# Fitting a nanobody to a halobacterial DUF7344 protein

The target is a DUF7344 domain-containing protein from Halobacteria: MTTETSNAESRTGTDSLPANTIFELLLDDQRRDALQYLSGKVGAVALEDLVAQVALRDGEASGTRVDAITAGFRHNHLPKLIDAAVVRYDTDAGTVERRPEAAALDPFLQLARRYEP

The starting binder is a nanobody of 122 residues: QVQLVETGGGLVQAGGSLRLSCAASGNSLIILIAGWYRQAPGKQRELVAAIDSFGSTSYADSVQGRFTISRDNAKNAVYLQMNSLTPEDTAVYFCNALIIPVGGRGRAENYWGQGTQVTVSS

Structure prediction before any mutation:
Amino acid sequence: MTTETSNAESRTGTDSLPANTIFELLLDDQRRDALQYLSGKVGAVALEDLVAQVALRDGEASGTRVDAITAGFRHNHLPKLIDAAVVRYDTDAGTVERRPEAAALDPFLQLARRYEP
Amino acid sequence: QVQLVETGGGLVQAGGSLRLSCAASGNSLIILIAGWYRQAPGKQRELVAAIDSFGSTSYADSVQGRFTISRDNAKNAVYLQMNSLTPEDTAVYFCNALIIPVGGRGRAENYWGQGTQVTVSS
């Protein structure tokens, strides 16, 4: 309840996320990889597809590695992304969708992506 | 292989100052974003300051005006100047950076330092 009120004041009209939030979200490889994947998608994606893509980029992925990454997303990364209002999670459909507020991350995601082969 | 090494921690009296340094080992690397995190016993790790490749900075409210983050690209180093320290600043401080480790080519990845203890006595 009170969290909503404090966020509303910083979001009037021009907004982007607070810079500290932006940097915190981007200073984790798995969160950044997920945000990169979502930025190329229209609409919602299955959480399983998101995690599979993150696992693939994490390197030598296996079924057990995918399970570990899934647990990290359910318990850590996804809550952080939802709390920052950059994604929405539909529990009934099991899907994640990028929110318009995530556009504030795009300049940094583009910089990070530019150096990939 | 890239490693981040923190130095400059220690014991200081309240009101005092410390300067933390974080140096990235390796040649031909680019630091895209760097941050200083801190973690006090029993608390979650929090981001206290960050700086990007253009020099734009951000600070947690609790350190705004007292801490200054800066970088020296020639040395692959990031600094945290901590002034007007209080016992509430006591924590292990960690450097974290998003780095391209091969001369601006290859995948950007995060690296963490091992941490340096800062203790502020009253």

The site is largely helical. Target residues Phe23, Leu26 and Leu27 offer a hydrophobic surface, as do Phe108, Leu111, Ala112 and Tyr115. Beside them runs a charged rim of Asp28, Asp29, Arg32 and Asp33. The nanobody meets the site with its three binding loops, CDR1 to CDR3, and part of its framework.

All structures and binding outcomes here are computed predictions, and none is a laboratory measurement. Residues are numbered sequentially along each chain, without an antibody numbering scheme. Each step mutates the best design so far, called the reference, and is compared with it.

## CDR3 and the charged rim

Binder Asn110 rests against target Leu27 and Asp28 and forms hydrogen bonds with Asp28, Asp29 and Arg32. Does binding survive N110I intact? No, it is predicted to weaken, and the starting design remains the reference. Isoleucine keeps the contact with target Leu27, but the hydrogen bonds vanish. A purely hydrophobic side chain probably cannot satisfy this polar stretch.

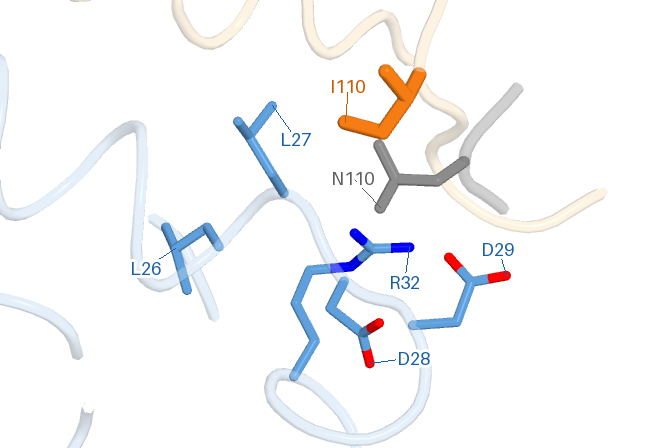
N110I beside target Leu27, Asp28, Asp29 and Arg32, with the old side chain in gray, the new one in orange and target residues in blue. Throughout, dashed lines are the polar contacts of just the one model drawn; the description keeps to bonds found in a majority of the models.

Near Asn110, the backbone of binder Ala108 also hydrogen-bonds to target Arg32. Is A108L/N110F a gain, a loss or neutral for binding? It is a large predicted loss and is discarded. The variant has no reliable placement on the target. Added bulk and lost hydrogen bonds are both plausible causes, but the two mutations cannot be judged separately.

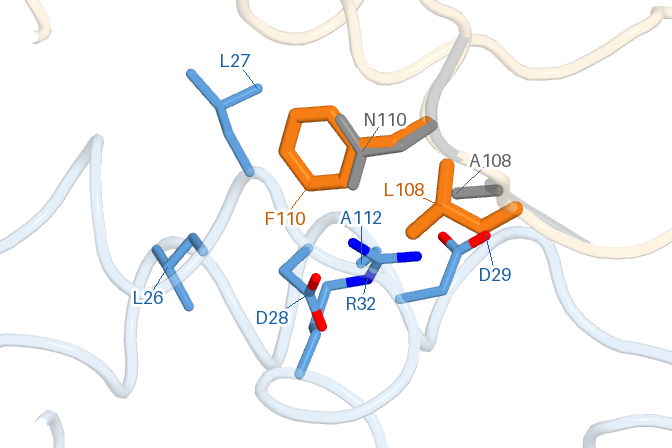
A108L/N110F laid onto the earlier pose, with target Leu27, Asp28, Asp29, Arg32 and Ala112.

Binder Leu98 lies against target Arg32. Is L98R an upgrade over the reference? No, it is a steep downgrade in predicted binding, so leucine stays. No convincing bound arrangement emerges. A likely explanation is that the mutation pushes a long, positively charged side chain against a target arginine.

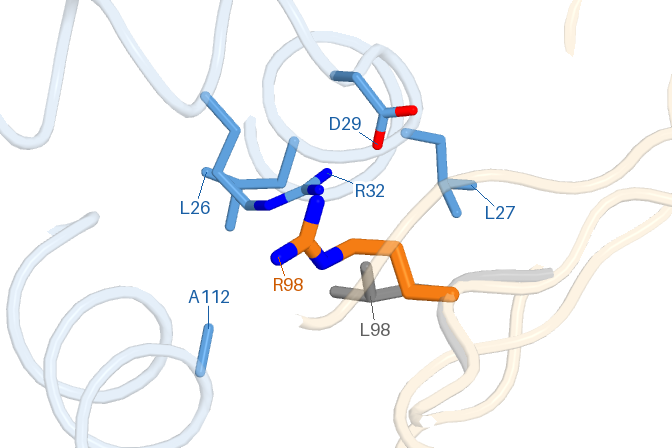
L98R laid onto the earlier pose, near target Leu26, Leu27, Asp29 and Arg32.

Does binding survive N110K, which puts lysine in place of the binder asparagine bonded to target Asp28, Asp29 and Arg32? No, predicted binding falls sharply, and the reference stands. The pose is too uncertain to read. Lysine might seem a natural partner for the aspartates, but Arg32 is close too. Together with the other replacements, this suggests that the position depends on asparagine's short amide, which can both donate and accept hydrogen bonds.

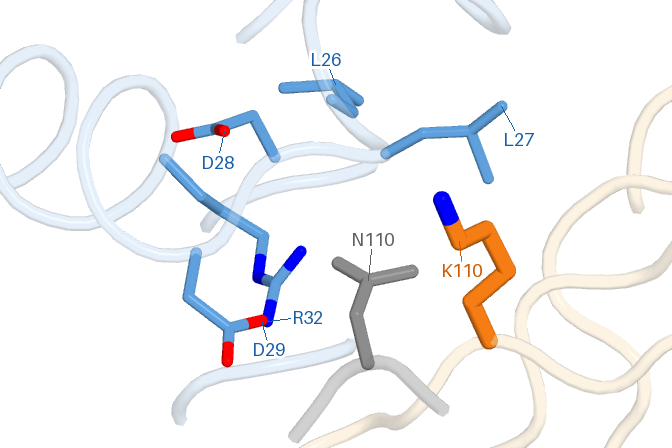
N110K with target Leu27, Asp28, Asp29 and Arg32.

Binder Glu109 only grazes target Asp29 and Arg32. Does E109N count as a gain, a loss or neither? It is about neutral for predicted binding and is not kept. Asparagine still brushes target Asp29, and removing the negative charge at this peripheral position appears to matter little.

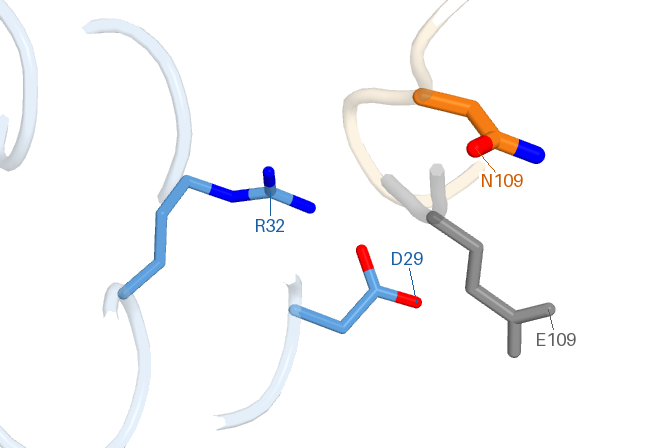
E109N beside target Asp29 and Arg32.

## The loops over the hydrophobic helices

Binder Leu32 sits on target Ala112, and binder Ile100 on target Tyr115. Is L32I/I100V an upgrade? Yes, predicted binding improves, and this variant becomes the reference. Ile32 reaches target Phe108 and Leu111 as well as Ala112, while Val100 holds on to Tyr115. Binder Ile30 also picks up target Leu111. The reshaped side chains seem to fit the helix more closely, though neither mutation can take the credit alone.

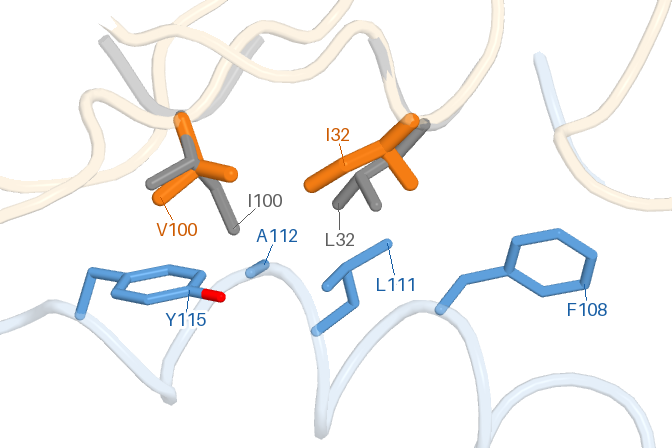
L32I/I100V with target Phe108, Leu111, Ala112 and Tyr115, the old binder laid onto the new pose.

Binder Gly35 makes glancing contact with target Phe23, as binder Pro101 does with target Tyr115. Does binding come through G35S/P101E intact? No, it is predicted to weaken greatly, and the pair is dropped. With no dependable pose, contacts cannot explain why. Glycine takes up minimal room and proline restrains a loop, so either replacement could disturb the binder's own shape.

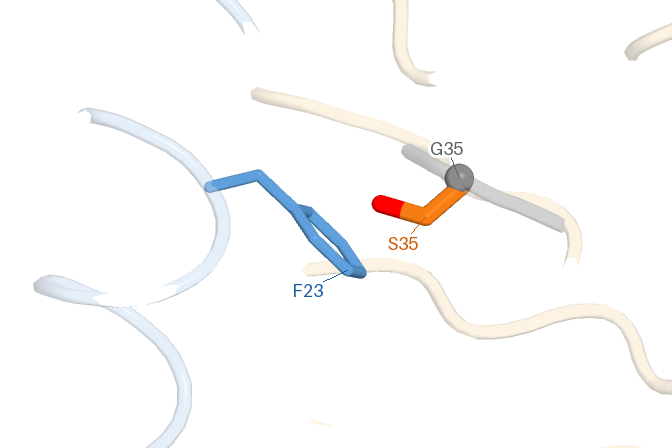
G35S near target Phe23, with the variant laid onto the earlier pose.

In CDR2, Ser58 touches target Ala19 and hydrogen-bonds to Asn20, while the binder's Tyr59 has no lasting target contact. Is S58E/Y59T a gain, a loss or neutral? It is a predicted loss, leaving the reference unchanged. Glu58 still meets both target residues but lacks the hydrogen bond, and binder Leu98 loses target Leu26. The cost could come from the longer, charged glutamate or from removing a tyrosine that supports the binder's fold.

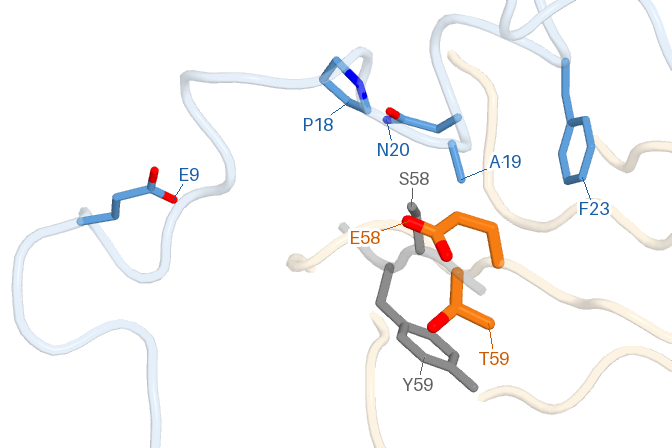
S58E/Y59T with target Pro18, Ala19, Asn20 and Phe23.

Binder Ile30 leans on target Leu111 and Tyr115. Is I30P an upgrade over the reference? No, it is a predicted downgrade and is set aside. Proline makes no stable contact with the target. Binder Leu29 now meets target Tyr115, but binder Val100 and Val102 both lose it. Proline's constrained backbone may rearrange how the loops gather around that ring.

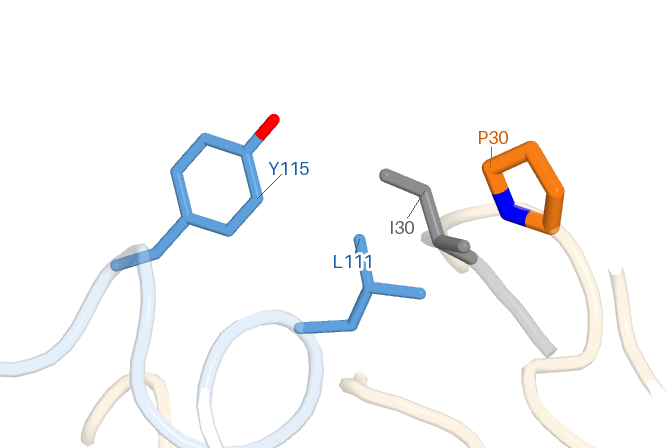
I30P beside target Leu111 and Tyr115.

Binder Val100 also presses against target Tyr115. Does binding survive V100N? No, modelled binding is far weaker, so valine stays. Asparagine trades that packing for a hydrogen bond to the backbone of target Leu111, and binder Asn110 loses its bond to target Arg32. Since isoleucine and valine both cover the tyrosine, hydrophobic contact is probably what this position supplies.

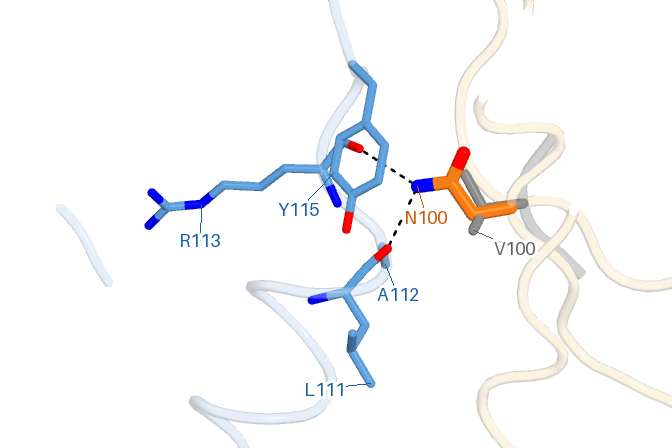
V100N with target Leu111, Ala112, Arg113 and Tyr115.

## The edges of the interface

In the current reference, binder Glu109 just brushes target Arg32. Is the charge reversal E109K a gain, a loss or neutral? It is a predicted gain and joins the reference. Lysine itself only skims target Asp29 and Arg32. Elsewhere, binder Ile33 exchanges target Ile22 for Leu26, Leu27 and Phe108, while binder Ile30 loses target Leu111 and binder Tyr37 loses target Phe23.

Because uncharged asparagine made little difference here, the benefit may come from adding positive charge near the target's aspartates. The faint direct contacts do not settle the matter.

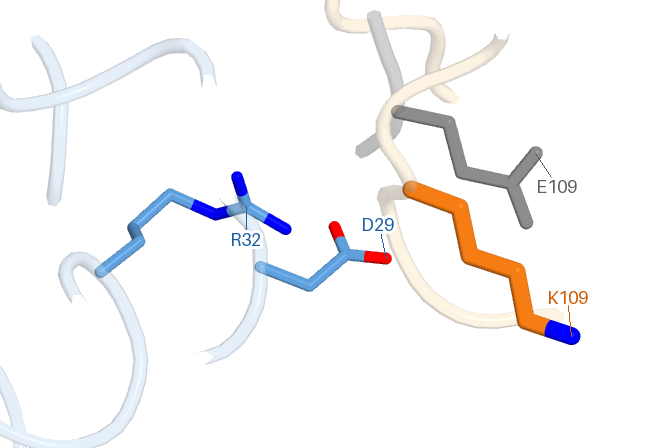
E109K beside target Asp29 and Arg32.

Binder Gly103, in CDR3, has no persistent contact with the target. Is G103A an upgrade? No, it is a sideways move in predicted binding, and glycine is retained. Alanine finds no steady partner either, so its extra methyl group seems to have little to offer or disturb.

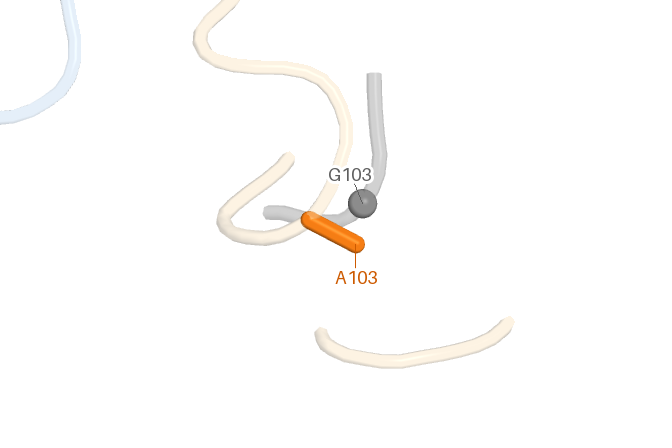
G103A, with no target residue close enough to be drawn.

Binder Ser53 only just reaches target Leu111. Does binding survive S53L intact? Yes, and it is predicted to improve, making this the new reference. Leu53 settles against target Leu111, although binder Phe54 loses its contact with target Phe108. The longer, nonpolar side chain probably covers hydrophobic surface that serine left exposed.

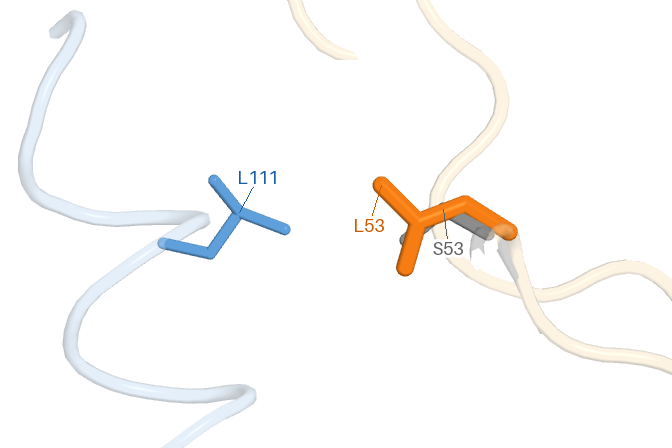
S53L beside target Leu111.

## Around target Phe23 and Phe108

Binder Asp52 lies against target Phe23 and Phe108, and binder Ser56 grazes Phe23. Is D52P/S56P a gain, a loss or neutral? It is predicted to be roughly neutral and is not carried forward. The nanobody shifts, placing Pro52 on target Ala19 and Phe108, and Pro56 on target Glu4. Binder Ile30 and Ile32 gain contacts, while binder Ile33 gives up target Leu26, Leu27 and Phe108 for Ile22. The gains and losses appear to cancel.

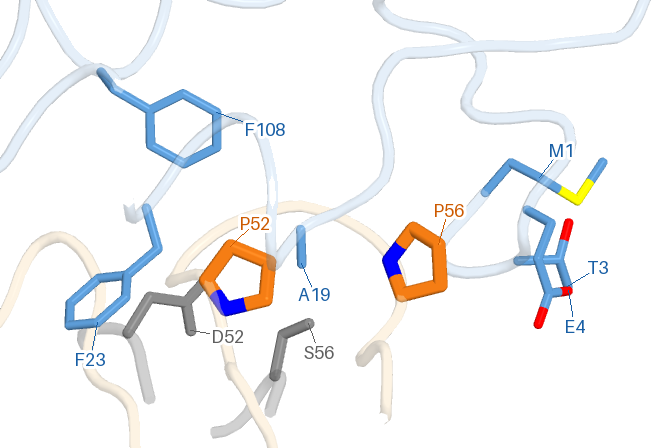
D52P/S56P with target Glu4, Ala19, Phe23 and Phe108.

Binder Ile33 nestles among target Phe23, Leu26, Leu27 and Phe108, while binder Ser58 meets target Ala19, Asn20 and Phe23. Is I33V/S58G an upgrade? No, predicted binding is about level, and the reference holds. Valine keeps its predecessor's partners except Leu26, and glycine makes only faint contact. A new hydrogen bond from the backbone of binder Tyr59 to target Asn20 may offset the lost packing.

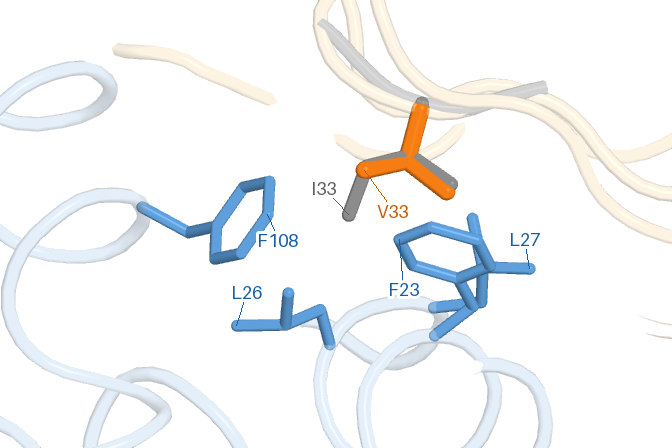
I33V among target Phe23, Leu26, Leu27 and Phe108.

Binder Ala108 now rests on target Ala112. Does binding survive A108W intact? No, it is predicted to weaken severely, so alanine stays. Tryptophan touches target Leu26, Arg32, Phe108, Leu111, Ala112 and Glu116, and its backbone hydrogen-bonds to Glu116. But the pose shifts, and despite some new contacts elsewhere, binder Ile32 loses target Leu111 and Ala112, and binder Ile33 loses target Leu26. The large ring probably makes its contacts by displacing a better overall fit. The earlier variant containing A108L is consistent with limited room here.

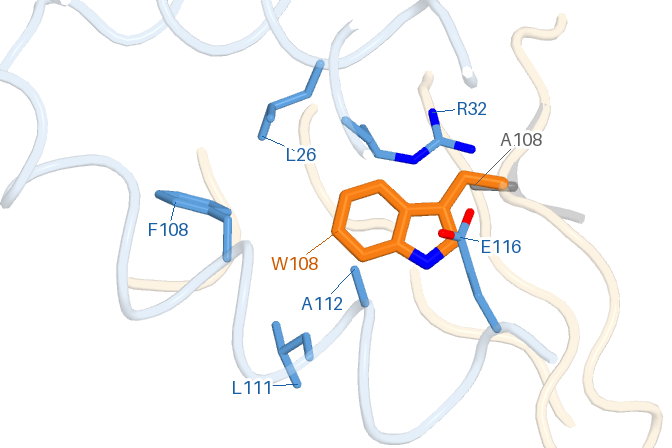
A108W with target Leu26, Arg32, Phe108, Leu111, Ala112 and Glu116, the old binder laid onto the new pose.

Is D52N, which puts an amide in place of the binder carboxylate beside target Phe23 and Phe108, a gain, a loss or neutral? It is a predicted loss, and aspartate stays. Asn52 keeps only Phe23. Binder Ile33 also loses target Phe108, and binder Arg107 no longer lies against target Arg57. Charge alone is an incomplete explanation, since uncharged proline was tolerated here alongside S56P. That variant kept position 52 on target Phe108, which may be the more important feature.

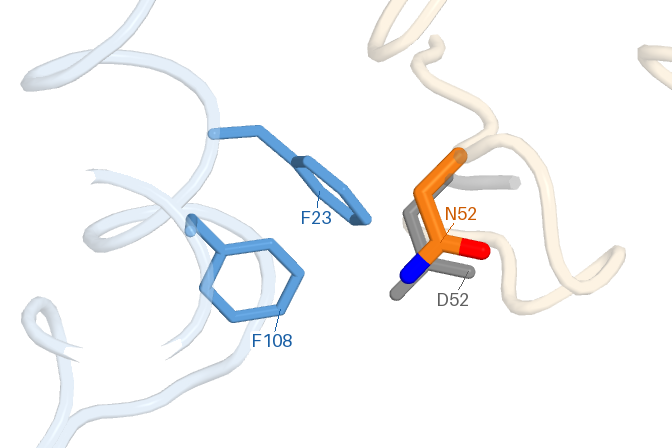
D52N beside target Phe23 and Phe108.

## The whole interface

The best design carries L32I/S53L/I100V/E109K. Its predicted binding is far better than that of the starting nanobody, and its interface is modelled with confidence.

Its sequence is: QVQLVETGGGLVQAGGSLRLSCAASGNSLIIIIAGWYRQAPGKQRELVAAIDLFGSTSYADSVQGRFTISRDNAKNAVYLQMNSLTPEDTAVYFCNALIVPVGGRGRAKNYWGQGTQVTVSS

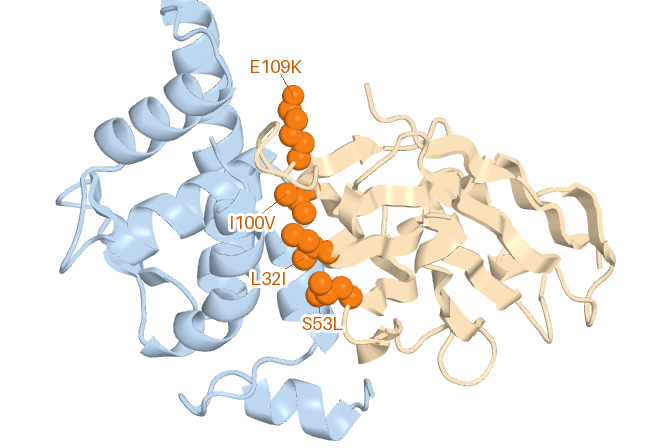
The final complex, with the target in pale blue, the binder in pale orange and the side chains that differ from the start as orange spheres.

On the target's hydrophobic helices, the predictions favor branched, nonpolar side chains. Binder Ile33 covers target Phe23, Leu26, Leu27 and Phe108. Binder Ile32 and Leu53 meet the surface around target Leu111, and binder Val100 covers target Tyr115. Isoleucine is preferred to proline at binder position 30, and aspartate to asparagine at 52.

Along the charged rim, they favor precise polar contacts. Binder Asn110 bonds to target Asp28, Asp29 and Arg32, and binder Leu98 rests against that arginine. Binder Arg107, which no step mutates, forms a salt bridge with target Asp33. A small alanine suits binder position 108, and a positive lysine suits 109.

The predictions argue against replacing binder Asn110 with a hydrophobic or positive residue, putting arginine at 98, putting polar asparagine at 100, or crowding 108 with a large ring. What they reward is closer hydrophobic packing that leaves the hydrogen bonds at the rim in place.